# A nanobody against a dinitrogenase iron-molybdenum cofactor biosynthesis domain

A methionine at the very start of the target chain marks this site, alongside an aromatic patch, several hydrophobic strand residues and loops with exposed backbone. The target is a dinitrogenase iron-molybdenum cofactor biosynthesis domain-containing protein from Ignavibacteriota, and the sequence may be just one domain of it. The binder is a nanobody (VHH). All structures and binding outcomes here come from computation, and none has been measured.

Target sequence: MKIAICSLSECKYSIIANSISETKYILIYDFIENKVIEKITNNFLNSPSSEIFCAQLLISKGISAVVCQNFEDNAKKLFDAANIQVIEDIQNMMV

Starting binder: QVQLVETGGGLVQAGGSLRLSCAASGNTSRINIMGWYRQAPGKQRELVAAITTNGRTEYADSVQGRFTISRDNAKNAVYLQMNSLTPEDTAVYFCNALQLRSGGVLEPLRYWGQGTQVTVSS

Backbone model:
């Protein structure tokens, strides 16, 4: 089981990005190995199609859940159709 | 902090069944994955089954088709139905949970129960 984490840094204890389109990195955490097994650099940062492209990429990776502060409705629909849990971090820890 | 308490272990004859239960208590928000590991004497701890909040499951090949994991999200409880047990299933079974704690930085935290003994006699 793998969890995708939208992160502003390369570290596993990371500040969660506002959205997939604004994320510098996507960290793939493996539950069985209890570690980040892959780091994906977002080459489409702030592009108009970044969120959907990144969503399709993550679906192809076989993840079980994805973490970001916010998701657009179309990305949520893609993840839901693939039985991928969407986890929004709405605590607004970033001022 | 999360505390995990296992119940339902015991002695059973080969071909028999057991149902394990595990309940989480304490700060149980955002427990994303719950599961079961087992450790036989002289062996490494191995995954048995895991389940996500939305019902996605994974099983070890050795238990596929015989064991069923299920979850009650409202109770933060996970269950393992073990059917067609063999002596090779004898182990201490540990409940495990992954919490996605947030506090300015996302922390994936893992918790373990103390374990429950399952013994399958021939």

Numbering runs sequentially along each chain rather than by an antibody scheme. Edits are always in the binder. Each trial is compared with the reference, the leading design at that point, which is initially the starting binder.

## 1. R56L+L100E

R56L+L100E is predicted to destabilize the complex severely. In the reference, CDR2 Arg56 hydrogen-bonds to the backbone of target Ile63 and Asn83 and lies against Ser64, while CDR3 Leu100 rests on target Ile3. The variant cannot be placed reliably, so its contacts are unknown. Leucine's side chain cannot donate hydrogen bonds, and glutamate brings charge to a hydrophobic contact, so either edit could be responsible. Neither is kept.

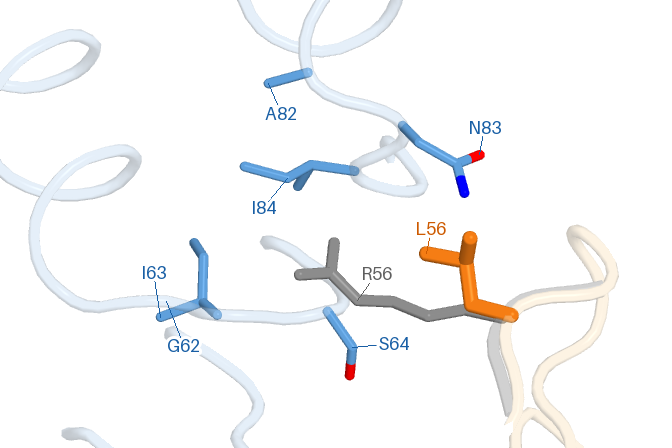
R56L near target Ile63, Ser64 and Asn83, with the variant laid onto the earlier pose, the old side chain gray, the new one orange and target residues blue. The close-ups each come from a single predicted structure, whose polar contacts are dashed; the discussion ignores those that don't recur across predictions.

## 2. T57A

T57A is predicted to leave binding essentially unchanged. Thr57 in CDR2 only grazes target Met1, and alanine makes no consistent contact. The threonine side chain appears to contribute little, and the reference stands.

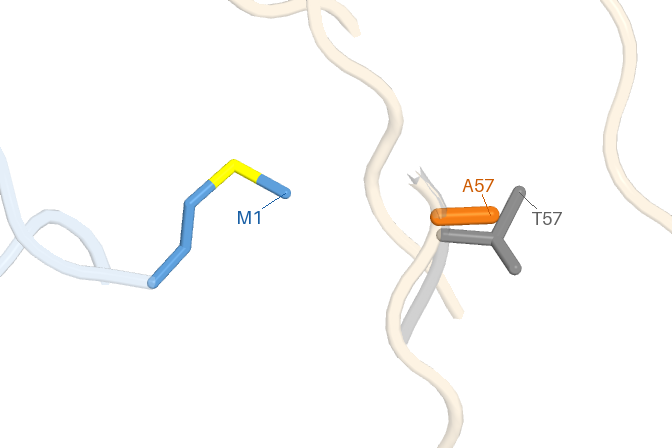
T57A beside target Met1.

## 3. I33M+A50Y

With I33M+A50Y, binding is predicted to diminish. CDR1 Ile33 normally sits against target Met1 and Phe31, and CDR2 Ala50 also meets Met1. The variant's pose is too uncertain to read. Tyrosine may crowd a space suited to a methyl group, or flexible methionine may fit less snugly than isoleucine. Both edits are dropped.

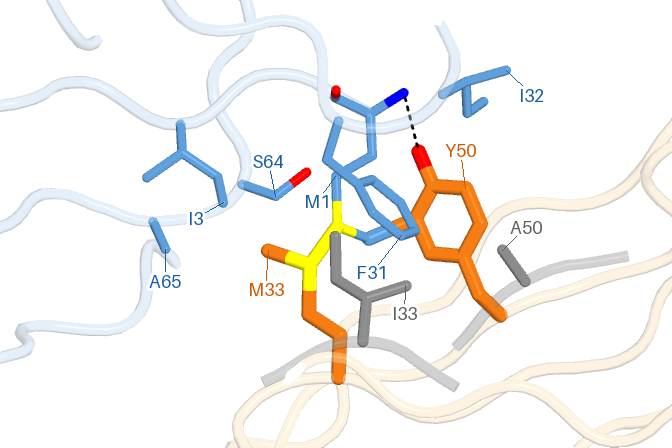
I33M+A50Y around target Met1, Ile3, Phe31 and Ile32.

## 4. I33V+L98F

The pair I33V+L98F is predicted to destabilize the complex, and no dependable pose emerges. In the reference, Ile33 and CDR3 Leu98 share target Phe31, with Ile33 also reaching Met1 and Leu98 reaching Tyr29. Shortening one side chain and enlarging the other preserves hydrophobicity, which suggests that shape matters on this patch. The reference is retained.

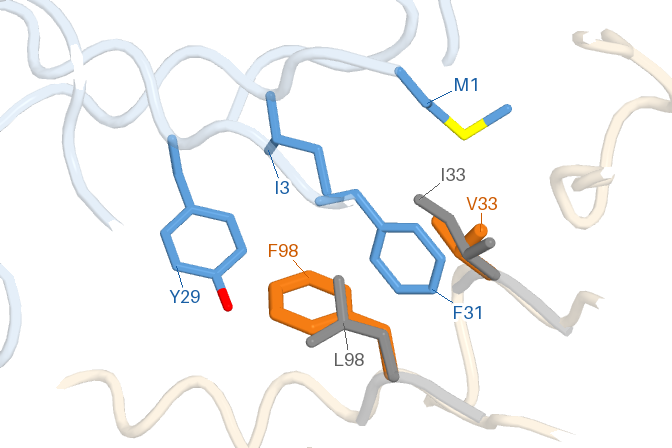
L98F and I33V near target Met1, Ile3, Tyr29 and Phe31.

## 5. I33L+G104T

I33L+G104T is predicted to diminish binding. The variant has no trustworthy placement to compare with Ile33's contacts to target Met1 and Phe31, or with CDR3 Gly104's faint contact to target Ile15. Leucine moves the side-chain branch, while threonine restricts a backbone that glycine leaves flexible. Either could spoil the fit, and both are discarded.

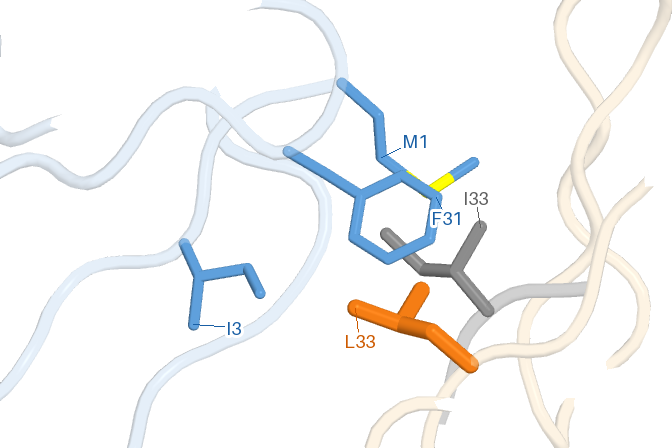
I33L beside target Met1, Ile3 and Phe31.

## 6. S102I

For S102I, predicted binding stays about level. CDR3 Ser102 brushes target Gln91 and Met93, whereas isoleucine settles against target Ile90. The new hydrophobic contact brings no evident benefit, perhaps because this stretch near the target's C-terminus is mobile. Serine stays.

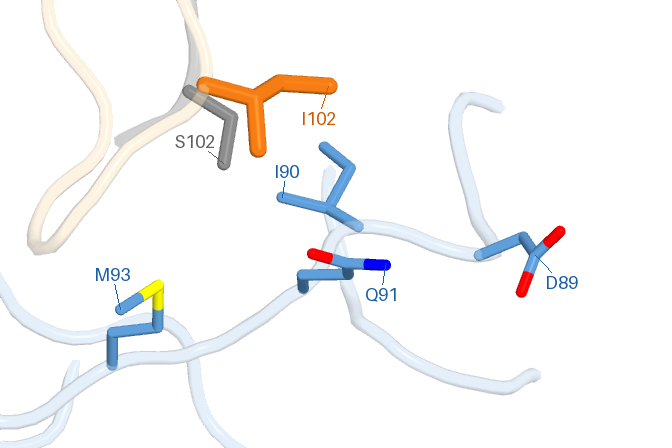
S102I near target Asp89, Ile90, Gln91 and Met93.

## 7. T52L+G103V

T52L+G103V is predicted to boost binding. CDR2 Thr52 contacts target Met1, and leucine keeps that contact while extending to Ser64. Neighboring binder Thr53 gains a hydrogen bond to target Gln85. In CDR3, Gly103 has no steady partner, and valine only skims target Met93 and Val95.

Fuller nonpolar coverage around Met1 is a plausible explanation, but valine could also help by stiffening its loop, and the two effects are not separated. Both edits enter the reference.

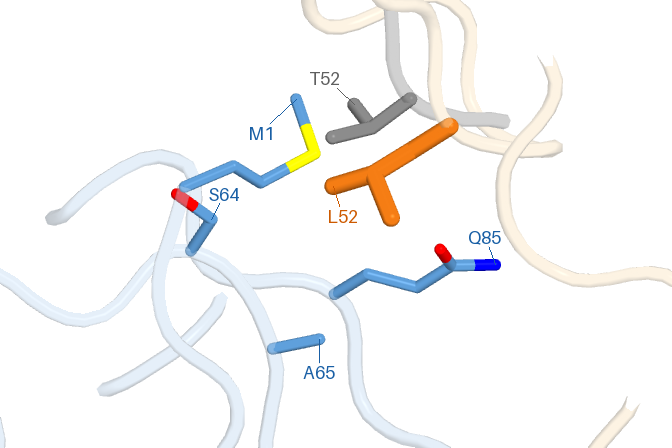
T52L among target Met1, Ser64, Ala65 and Gln85.

## 8. P108L

On its own, P108L is predicted to stabilize the complex. In the current reference, CDR3 Pro108 makes only a glancing contact with target Lys12. Leucine reaches target Ile5 and Tyr29, and binder Leu100 picks up target Ile87. The longer side chain probably fills hydrophobic space that proline's compact ring leaves open, and a freer backbone may help the loop settle. The edit is carried forward.

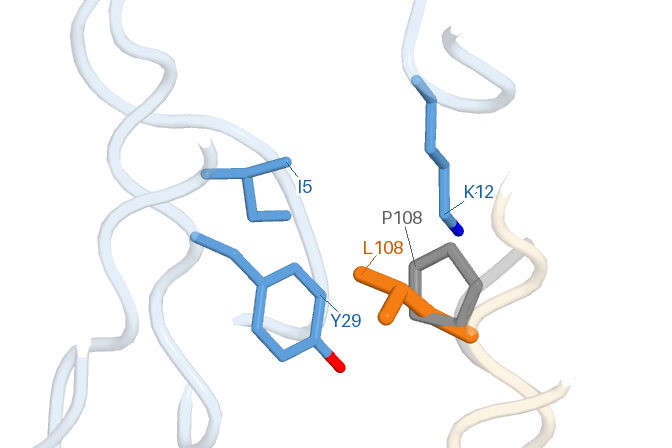
P108L near target Ile5, Lys12 and Tyr29.

## 9. L52N+L108P

Binding is predicted to diminish with L52N+L108P. Asn52 keeps target Met1 but gives up Ser64, and the restored Pro108 keeps target Tyr29 but gives up Ile5. Binder Ala50 and Glu58 lose their packing with Met1, and Ser102 loses a hydrogen bond to target Ile90. New contacts from binder Asn32 to target Gln85 and Leu100 to Ile3 evidently do not compensate.

Undoing the gain of trial 8 could suffice to explain this, so asparagine's own effect is unresolved. Both leucines remain.

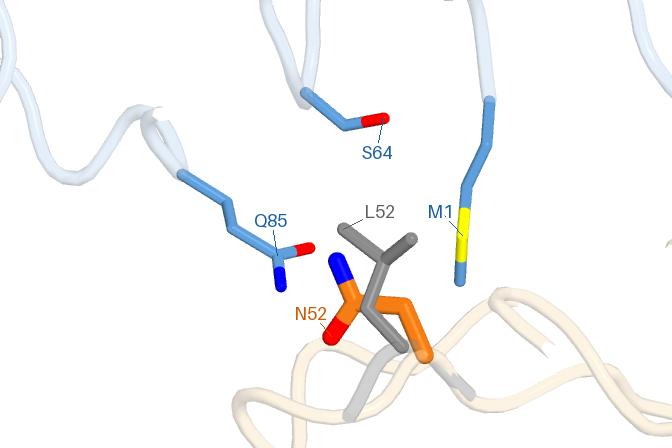
L52N beside target Met1, Ser64 and Gln85.

## 10. I33W+E58D

I33W+E58D is predicted to diminish binding sharply. Tryptophan meets the same target residues as Ile33: Met1, Ile3 and Phe31. In CDR2, Asp58 still touches Met1 but lacks Glu58's hydrogen bond to its backbone. Binder Ala50 loses target Phe31 and Ser102 loses Ile90, although Leu52 gains Gln85.

The bulky indole may push the surfaces apart, and aspartate may be too short for the hydrogen bond. Their shares are unknown, and neither edit is adopted.

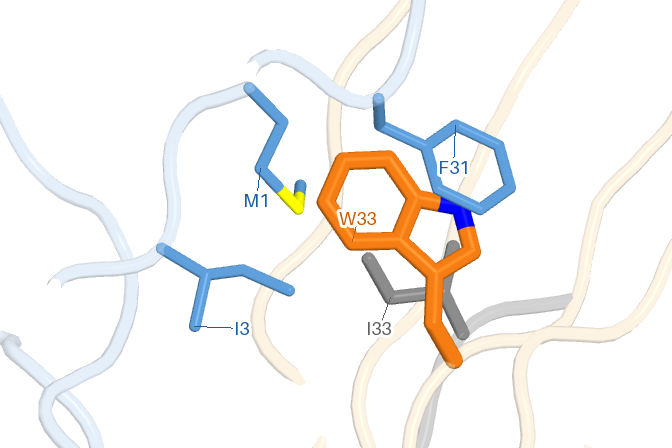
I33W against target Met1, Ile3 and Phe31.

## 11. R30K+L106A

R30K+L106A is predicted to destabilize the complex greatly. In CDR1, Lys30 preserves Arg30's hydrogen bond to the backbone of target Asp89 but loses contact with Ile90. In CDR3, Ala106 preserves Leu106's main-chain hydrogen bond with target Ser14 and its contact with Ile16, but no longer reaches Ile5. Binder Val105 also slips off Ser14, and Ser102 loses its bond to Ile90.

Alanine may leave a hydrophobic gap, though this pair cannot establish the cause. The reference is unchanged.

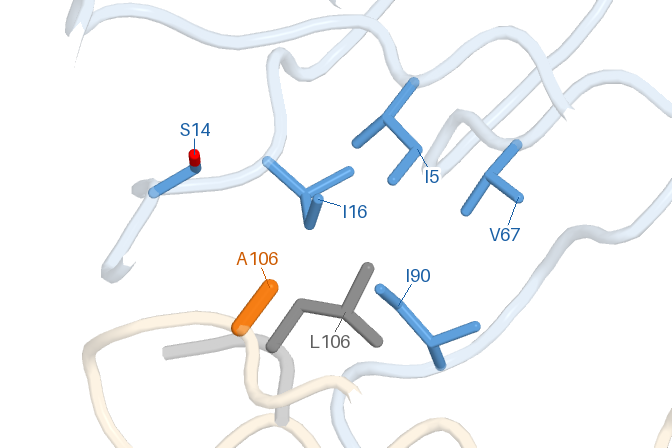
L106A near target Ile5, Ser14, Ile16 and Val67.

## 12. R30N

R30N is predicted to have little effect on binding. Asparagine gives up Arg30's hydrogen bond to target Asp89 and its packing with Ile90, touching Met93 instead. Binder Arg101 and Ser102 gain contacts with target Val95 and Met93, respectively. The target's tail seems to accept alternative arrangements, which casts suspicion on L106A in trial 11. Arg30 stays.

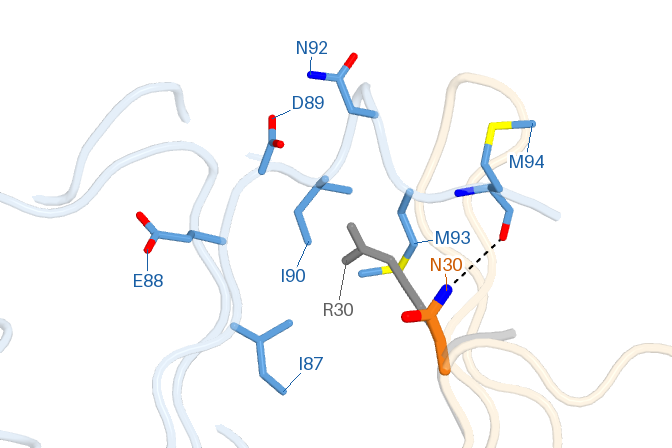
R30N near target Glu88, Asp89, Ile90 and Met93.

## 13. N32A+S102A

Together, N32A+S102A are predicted to stabilize the complex. CDR1 Asn32 only lightly touches target Gln85 and Ile87, and alanine retains a faint contact with Ile87. Ala102 loses serine's hydrogen bond to target Ile90 but nestles against Ile90 and Gln91 and forms a main-chain hydrogen bond with Asn92. In CDR2, Leu52 gains target Ala65, and the backbones of Thr53 and Asn54 bond to Gln85, replacing the Thr53 side-chain bond.

Trimming two polar side chains may let the loops sit closer, though neither edit is tested alone. Both join the reference.

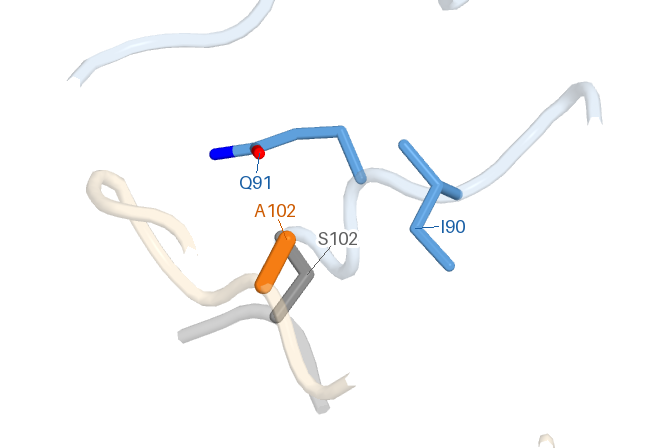
S102A beside target Ile90 and Gln91.

## 14. E107K

The charge reversal E107K is predicted to leave the complex about as stable as before. Glutamate and lysine at this CDR3 position both lie against target Tyr13, suggesting that the contact depends on their carbon stems more than their charged tips. Added contacts from binder Thr53 to target Gln85 and Leu108 to Lys12 make no clear difference. Glu107 is retained.

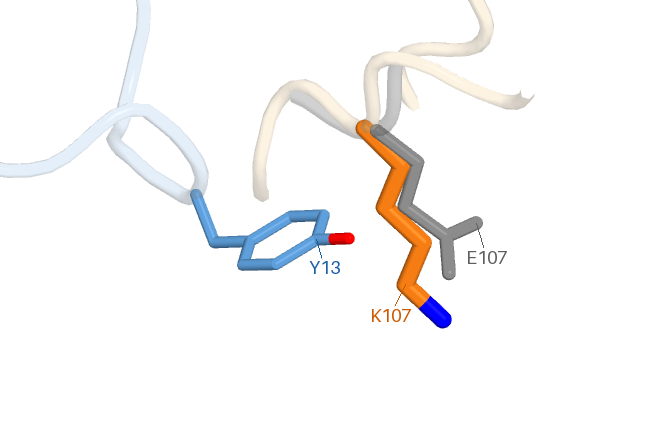
E107K against target Tyr13.

## 15. L106G

L106G is predicted to diminish binding drastically. Glycine maintains the main-chain hydrogen bond with target Ser14 but loses Leu106's packing with Ile5 and Ile16. Farther away, binder Ala102 loses its hold on target Ile90 and Asn92, and Arg30 loses a hydrogen bond to Glu88. New contacts from binder Tyr37, Thr53 and Leu100 do not make up for this.

This single edit isolates position 106. Together with the alanine variant, it implies that the backbone bond is insufficient without a sizable hydrophobic side chain to anchor CDR3. Leu106 stays.

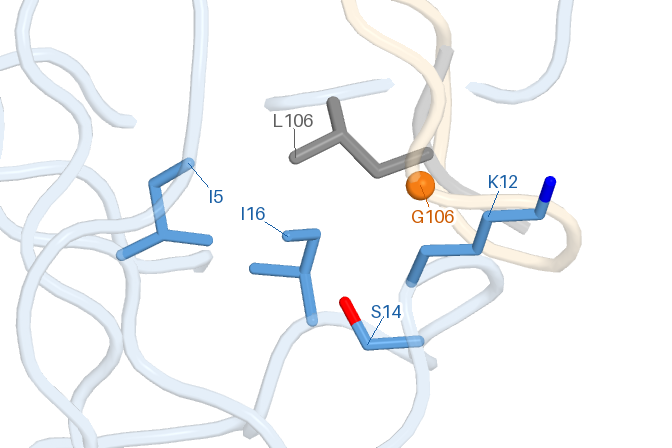
L106G near target Ile5, Lys12, Ser14 and Ile16.

## 16. I51T

I51T is predicted to be roughly neutral for binding. Both side chains at this CDR2 position are at the fringe of target Met1, so their difference in polarity probably matters little to the interface. Binder Thr53 gains a hydrogen bond to target Gln85 without apparent benefit. The edit is not kept.

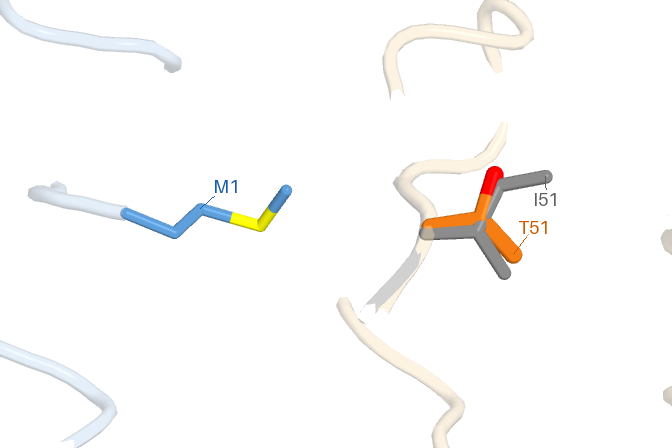
I51T near target Met1.

## 17. L52Q+A102L

With L52Q+A102L, the complex is predicted to be strongly destabilized. Gln52 keeps target Met1 and Ser64 and adds hydrogen bonding to Ser64, but loses Ala65. Leu102 leaves alanine's place along target Ile90, Gln91 and Asn92 for Ile16, Gln69, Glu88 and Asp89. Binder Val103, Gly104 and Leu106 find new partners, while Arg30 loses target Asp89 and Ile90 and Thr53 loses its backbone bond to Gln85.

The rearranged CDR3 or a polar amide beside Met1 could account for the loss. Size at position 102 is an incomplete explanation, since isoleucine is tolerated in trial 6. Neither edit is retained.

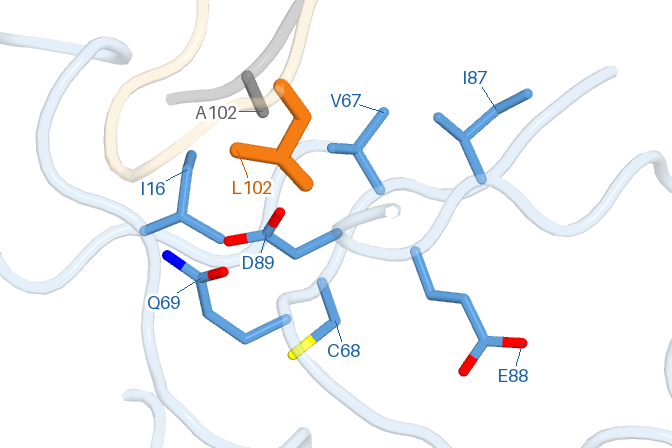
A102L near target Ile16, Gln69, Glu88 and Asp89, with the old binder laid onto the new pose.

## 18. E107Y+R110N

E107Y+R110N is predicted to diminish binding. Tyr107 touches target Tyr13 just as glutamate does. CDR3 Arg110 lies across target Phe31 and Asn34 and hydrogen-bonds to the Phe31 backbone, whereas asparagine only bonds to Asn34. Binder Gly104 gains a backbone bond to target Gln91.

Losing Phe31 is the likelier cause, given that position 107 tolerates lysine, but tyrosine is not tested alone. The reference holds.

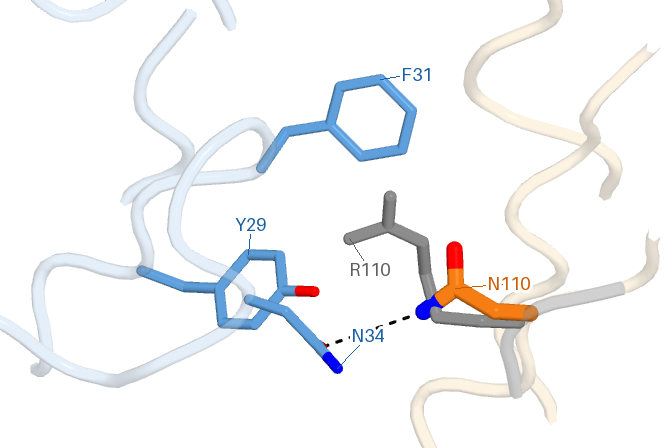
R110N near target Tyr29, Phe31 and Asn34.

## The resulting design

The best design is the one from trial 13, carrying N32A+T52L+S102A+G103V+P108L. It is predicted to bind far better than the starting binder, and its interface is modelled with confidence.

Final binder: QVQLVETGGGLVQAGGSLRLSCAASGNTSRIAIMGWYRQAPGKQRELVAAILTNGRTEYADSVQGRFTISRDNAKNAVYLQMNSLTPEDTAVYFCNALQLRAVGVLELLRYWGQGTQVTVSS

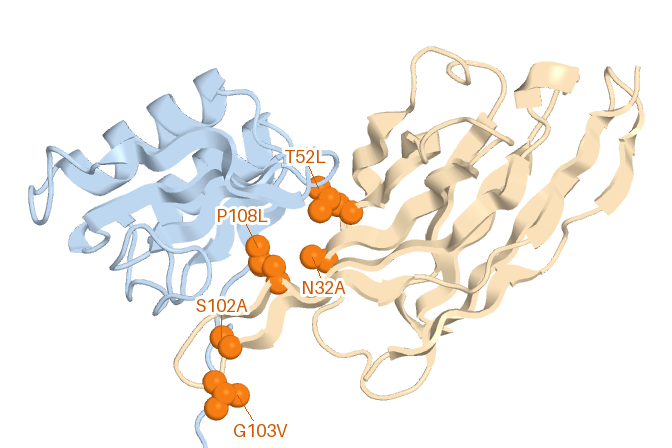
The whole final complex, with the target pale blue, the binder pale orange and side chains that differ from the start as orange spheres.

## What this target wants from a binder

The predictions favor aliphatic side chains on the patch formed by target Ile5, Ile16 and Tyr29. The clearest evidence is for binder Leu106, which covers Ile5 and Ile16 while its backbone pairs with Ser14, and Leu108, which covers Ile5 and Tyr29. Avoid shrinking position 106 or returning 108 to proline.

Around target Met1 and Phe31, the favored set is binder Ile33, Ala50, Leu52 and Leu98, with framework Tyr37 and Leu47 contacting target Phe31 and Ile32. Leu100 adds a nonpolar contact with target Ile87. Every variant that replaces Ile33, or puts an amide in place of Leu52, fares worse in the predictions, although each carries a second edit.

At the rim, the predictions favor long polar side chains that reach target backbone: Arg56 to Ile63 and Asn83, Glu58 to Met1, and Arg110 to Phe31. This evidence also comes from paired edits, as does the preference for alanine at binder positions 32 and 102 and valine at 103.

Binder positions 30, 51, 57 and 107 each tolerate the single substitution tried and look like the safest places to vary. Added contacts alone are a poor guide, since several variants gain them while predicted binding stays level or falls.